# Mutations in a minibinder against antibiotic biosynthesis monooxygenase

This site on antibiotic biosynthesis monooxygenase mixes acidic and basic side chains with aromatic rings, prolines and exposed backbone. A binder has to cover the nonpolar surfaces while leaving the neighboring polar groups either paired or open to water.

Target sequence: MIARMWRGPVRKAQKQAYIEYLKETGLSDYAHTSGNRGVWLLCQDKGAEVEFTTLTLWDSIESIKAFAGEDYERARYYPRDREFLTRFDPKVEHFEVVEVAPR

Starting minibinder, 91 residues: SVSYDSLSDEAIEVILDLFEEEGVPLNFKFPTKSPRLRERMRRLRHRERRVSNDEMYEALKEFAEKVKNPEAKAMLEKMIEWYEFIREQLQ

All structures and binding outcomes here are predicted rather than measured. Each round mutates the current lead, initially the starting design, and only improvements are carried forward.

## Round 1: N53D

With N53D, predicted binding comes out weaker than for the current lead. Binder N53, in helix 3, hydrogen-bonds to the backbone of target A75 and Y77. The variant cannot be placed reliably, perhaps because aspartate lacks the amide that donates hydrogen bonds.

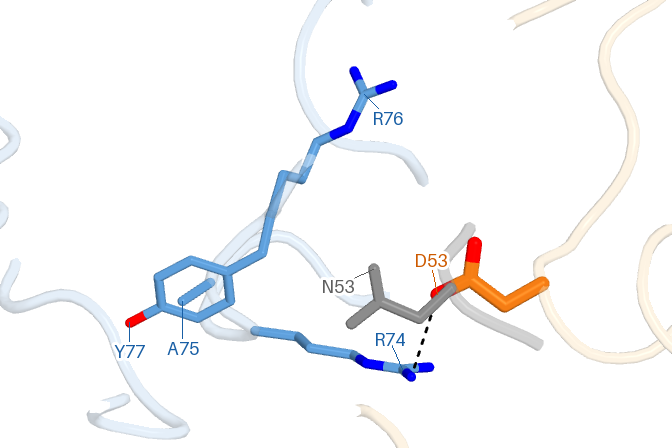
N53D beside target R74, A75, R76 and Y77, with the old side chain gray, the new one orange and target residues blue. Each close-up shows one of several predicted models, with close polar atoms joined by dashes; some don't hold up in repeat predictions, and the text doesn't count them.

## Round 2: S52N

One would expect the S52N variant to bind about as tightly as the current lead. Binder loop residue S52 only grazes target R76, and asparagine finds no lasting partner, so little changes. The mutation is not kept.

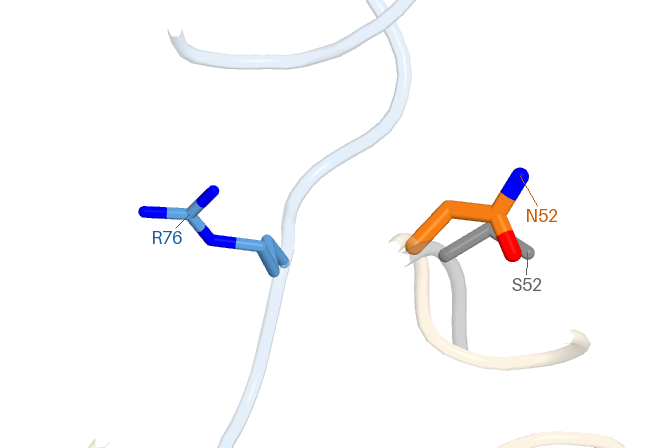
S52N beside target R76.

## Round 3: N69H

N69H is predicted to reduce affinity. Binder N69 lies in a loop without persistent target contact, and the variant's binding mode is uncertain. The contacts do not explain this result.

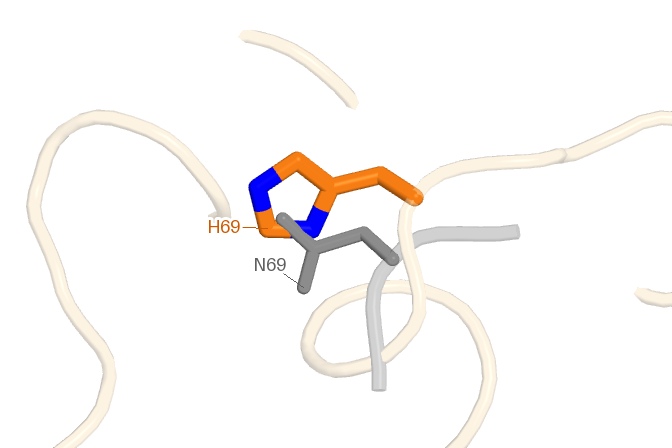
N69H, with no target residue near enough to draw.

## Round 4: R49P and N53A

With R49P and N53A, modelled binding comes out weaker. Binder loop residue R49 has no stable target partner, whereas alanine removes the amide that binder N53 offers to the target backbone. No dependable complex emerges, and either lost hydrogen bonding or a proline-constrained loop could be responsible.

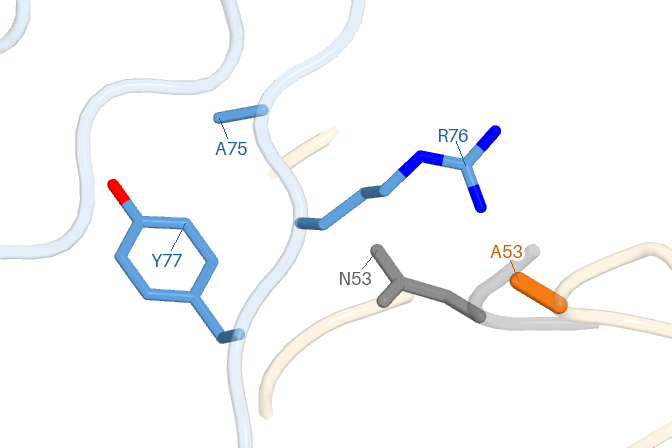
N53A overlaid on the earlier pose, beside target A75, R76 and Y77.

## Round 5: R45S and F85W

The variant carrying R45S and F85W is expected to bind more weakly. Binder R45 in helix 2 forms a salt bridge with target D29, and binder F85 in helix 4 rests on target F88. Serine cannot keep that bridge and tryptophan adds bulk, but the variant's placement is uncertain and neither effect is isolated.

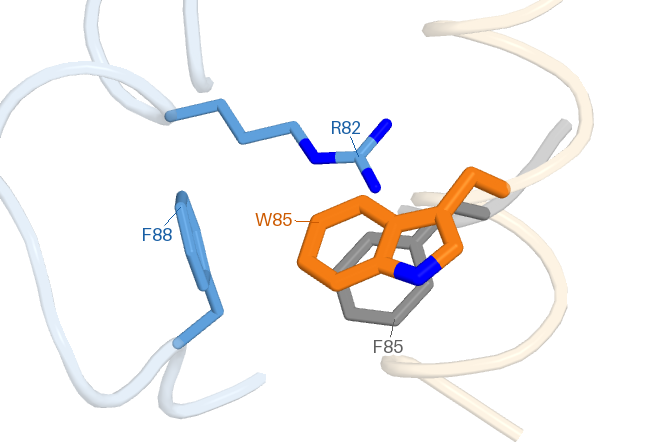
F85W beside target R82 and F88.

## Round 6: K29I and N53D

Together, K29I and N53D are computed to lower affinity. Binder loop residue K29 lies against target E24 and T25 and hydrogen-bonds to the E24 backbone, which an isoleucine side chain cannot do. The new contacts are unresolved, and N53D is already unfavorable alone, so the effect of K29I remains unknown.

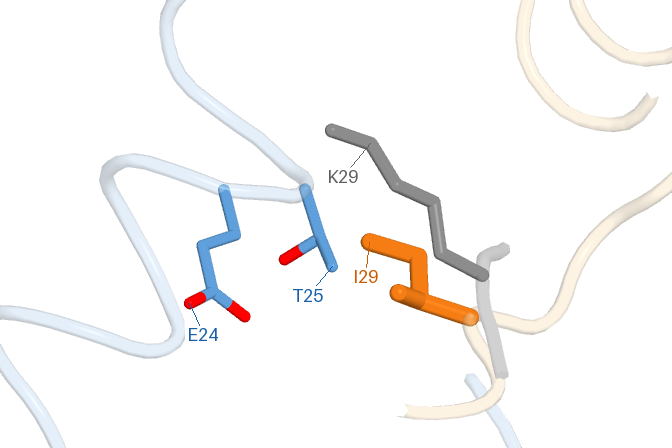
K29I overlaid on the earlier pose, beside target E24 and T25.

## Round 7: R45Y and S52Q

With R45Y and S52Q, predicted binding about equals that of the current lead. Binder Y45 gives up the salt bridge to target D29 and only brushes target T25 and Y30. Binder Q52 gains a hydrogen bond to the backbone of target A68, and binder E48 reaches target T33 and S34. Gains may offset losses, and neither mutation is kept.

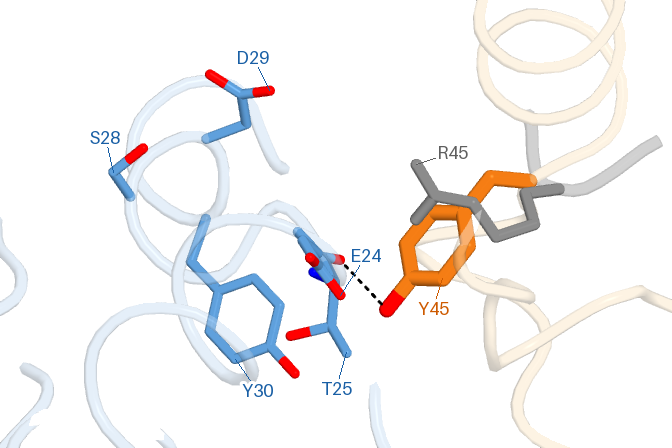
R45Y beside target E24, T25, S28, D29 and Y30.

## Round 8: R50E and N53Q

One would expect weaker binding from R50E with N53Q. Binder loop residue R50 contacts target F67 and pairs with target D29, which glutamate could repel. Glutamine keeps the amide at binder position 53 but may carry it too far. Without a trustworthy pose, both explanations remain tentative.

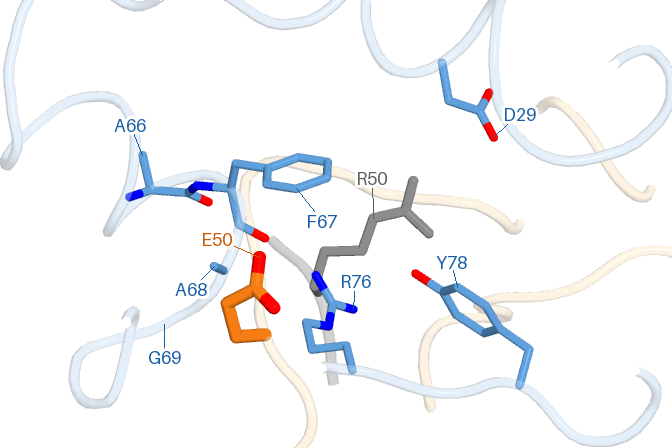
R50E near target D29, F67, R76 and Y78.

## Round 9: E48Q and V51L

E48Q with V51L is predicted to enhance affinity, and this variant becomes the current lead. In this binder loop, Q48 loses a marginal contact with target A66, while L51 preserves the backbone hydrogen bond to target R76. Elsewhere, binder L90 gains packing against target F88, and binder D5 is no longer near the like-charged target E83. These indirect changes may help, but neither mutation can be credited alone.

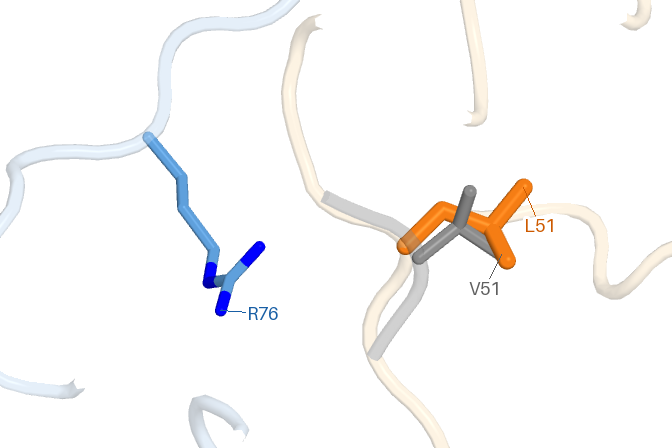
V51L beside target R76.

## Round 10: K29S and R50L

With K29S and R50L, computed binding comes out stronger, and both are carried forward. Beforehand, binder R50 touches target F67 and hydrogen-bonds to target Y78. Leucine instead nestles against target Y30, F67 and R76, and its backbone hydrogen-bonds to that of F67. Binder S29 replaces the lysine's packing on target E24 with glancing contacts. A nonpolar side chain plausibly suits the aromatic patch, although the mutations are not tested separately.

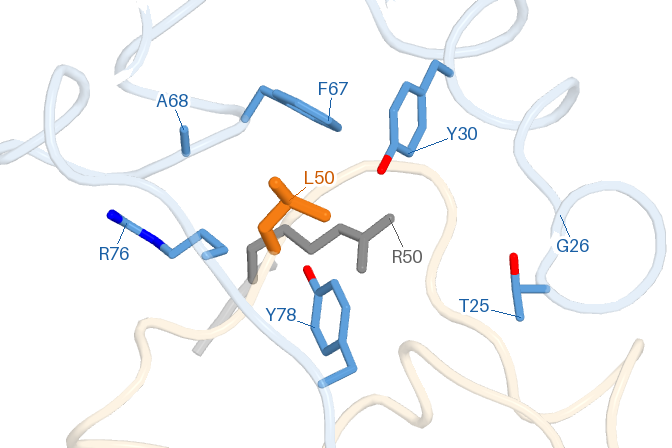
R50L among target Y30, F67, A68, R76 and Y78.

## Round 11: N53D and F85W

The variant with N53D and F85W is expected to bind less tightly than the current lead. Binder D53 forms salt bridges with target R74 and R76, and binder W85 packs against target R82 and F88, where phenylalanine only skims F88. However, the hydrogen bonds to the backbone of target A75, Y77 and F67 disappear. Read with round 1, this suggests that charge pairing cannot replace the asparagine's backbone recognition.

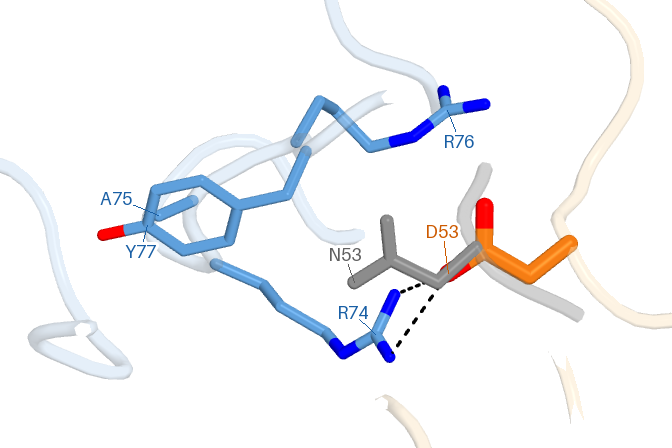
N53D beside target R74, A75, R76 and Y77.

## Round 12: F30D and M79A

F30D with M79A is predicted to reduce affinity sharply. Binder loop residue F30 scarcely reaches target R80, while binder M79 in helix 4 covers target P79. The variant has no well-defined pose. Removing these hydrophobic side chains could disturb the interface, the binder's own fold or both.

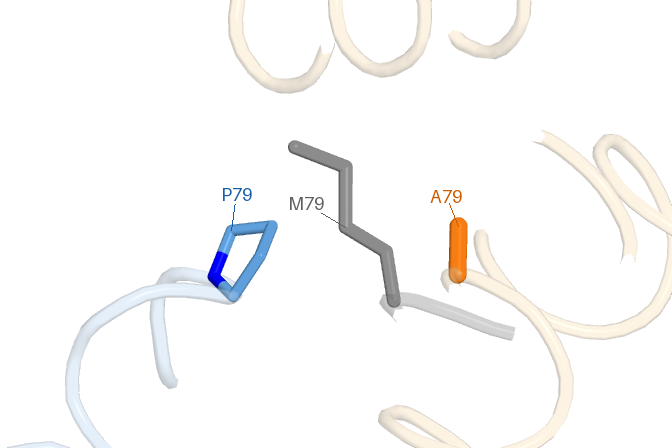
M79A beside target P79.

## Round 13: R49V and L50E

With R49V and L50E, modelled binding comes out far weaker. Binder R49 only grazes target A66 and F67, but binder L50 sits against target Y30, F67 and R76. The new arrangement is uncertain. A carboxylate may be costly to bury here, consistent with round 8, though glutamate is never tested alone.

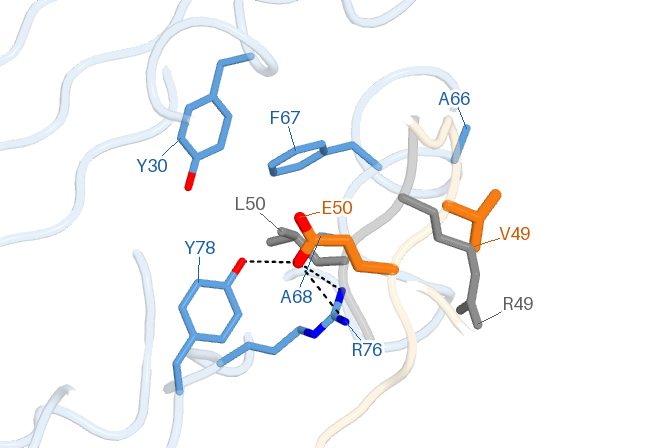
L50E and R49V near target Y30, A66, F67, A68, R76 and Y78.

## Round 14: W82D

One would expect the W82D variant to bind far more tightly, and it becomes the current lead. Binder W82 in helix 4 hydrogen-bonds to the backbone of target Y78 and lies against target P79, R82 and F88. Aspartate retains the P79 and R82 contacts and adds a salt bridge to that arginine. Binder D5 also pairs with target R80, and binder S29 hydrogen-bonds to the backbone of target E24, although some loop contacts with target P79 and R80 are lost. Charge complementarity appears to outweigh aromatic bulk here.

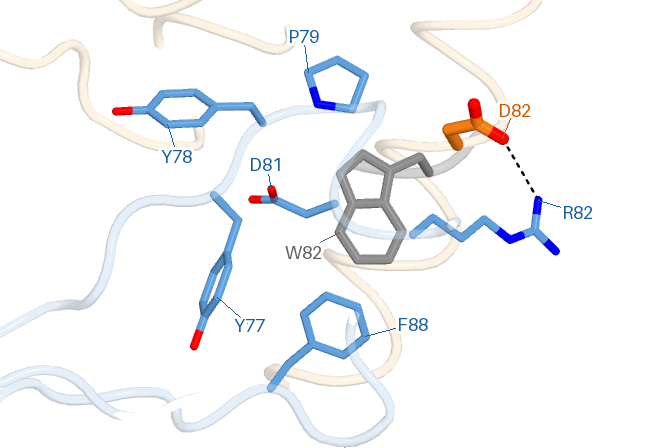
W82D beside target Y77, Y78, P79, D81, R82 and F88.

## Round 15: L90R

L90R is computed to lower affinity greatly. Binder L90, near the end of helix 4, contacts target Y77, F88 and P90. Arginine loses F88 and brings positive charge close to target R74. It hydrogen-bonds to the backbone of target A75, but binder N53 loses its own bond there. Repulsion and poorer packing probably contribute.

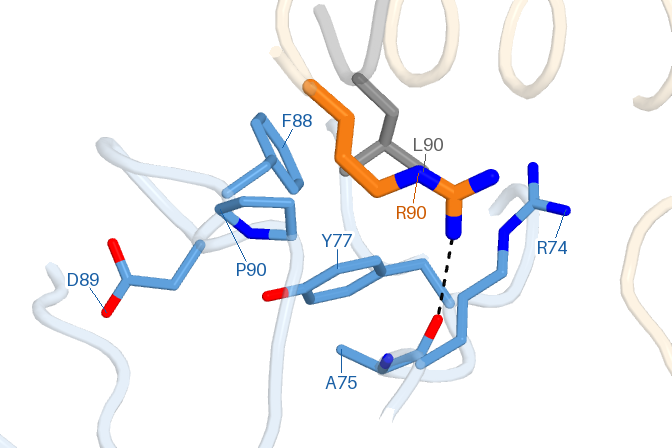
L90R near target R74, A75, Y77, F88 and P90.

## Round 16: Y4F and I86L

With Y4F and I86L, predicted binding comes out far weaker. Binder loop residue 4 still rests on target P79 and R80. In helix 4, binder I86 contacts target Y77, P79, D81, R82 and F88, of which leucine keeps only Y77 and F88. The bridge from binder R45 to target D29 also breaks. Isoleucine's branching may fit better, but an effect of the lost tyrosine hydroxyl cannot be excluded.

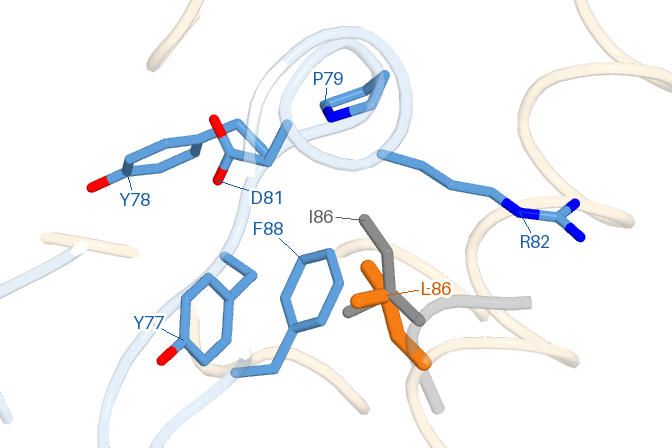
I86L among target Y77, Y78, P79, D81, R82 and F88.

## Combined mutations: K29S, E48Q, R50L, V51L and W82D

The best design is the lead from round 14. It has a confidently modelled interface and is predicted to bind far more strongly than the starting design.

Final sequence: SVSYDSLSDEAIEVILDLFEEEGVPLNFSFPTKSPRLRERMRRLRHRQRLLSNDEMYEALKEFAEKVKNPEAKAMLEKMIEDYEFIREQLQ

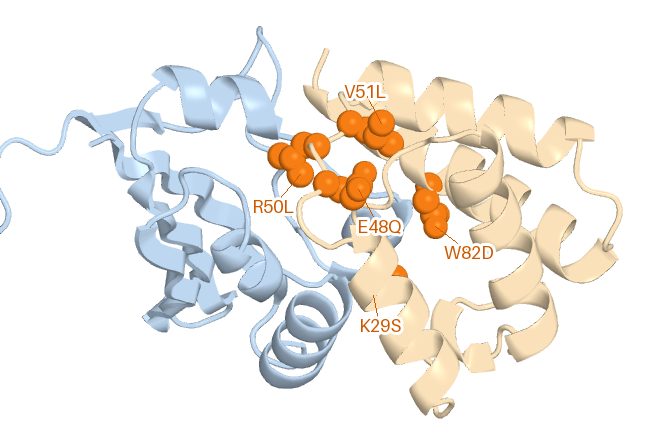
The final complex, with the target pale blue, the binder pale orange and side chains that differ from the start as orange spheres.

## What the target wants from a binder

The predictions favor nonpolar cover for target Y77, Y78, P79, F88 and P90, supplied largely by binder M79, Y83, I86 and L90 in helix 4, with help from binder Y4 and F28. Leucine at binder position 50 appears to suit the patch around target F67. Exposed target backbone calls for hydrogen-bond partners, notably asparagine at binder position 53 for target A75 and Y77.

Charge is favored selectively. A small acidic side chain at binder position 82 complements target R82, while binder D5 and R45 pair with target R80 and D29, respectively. The predictions argue against aspartate at binder position 53, arginine at 90 and, for unclear reasons, histidine at 69. Paired mutations also caution against glutamate at binder position 50, stripping hydrophobic bulk from 30 and 79, and assuming that conservative changes such as Y4F with I86L are harmless.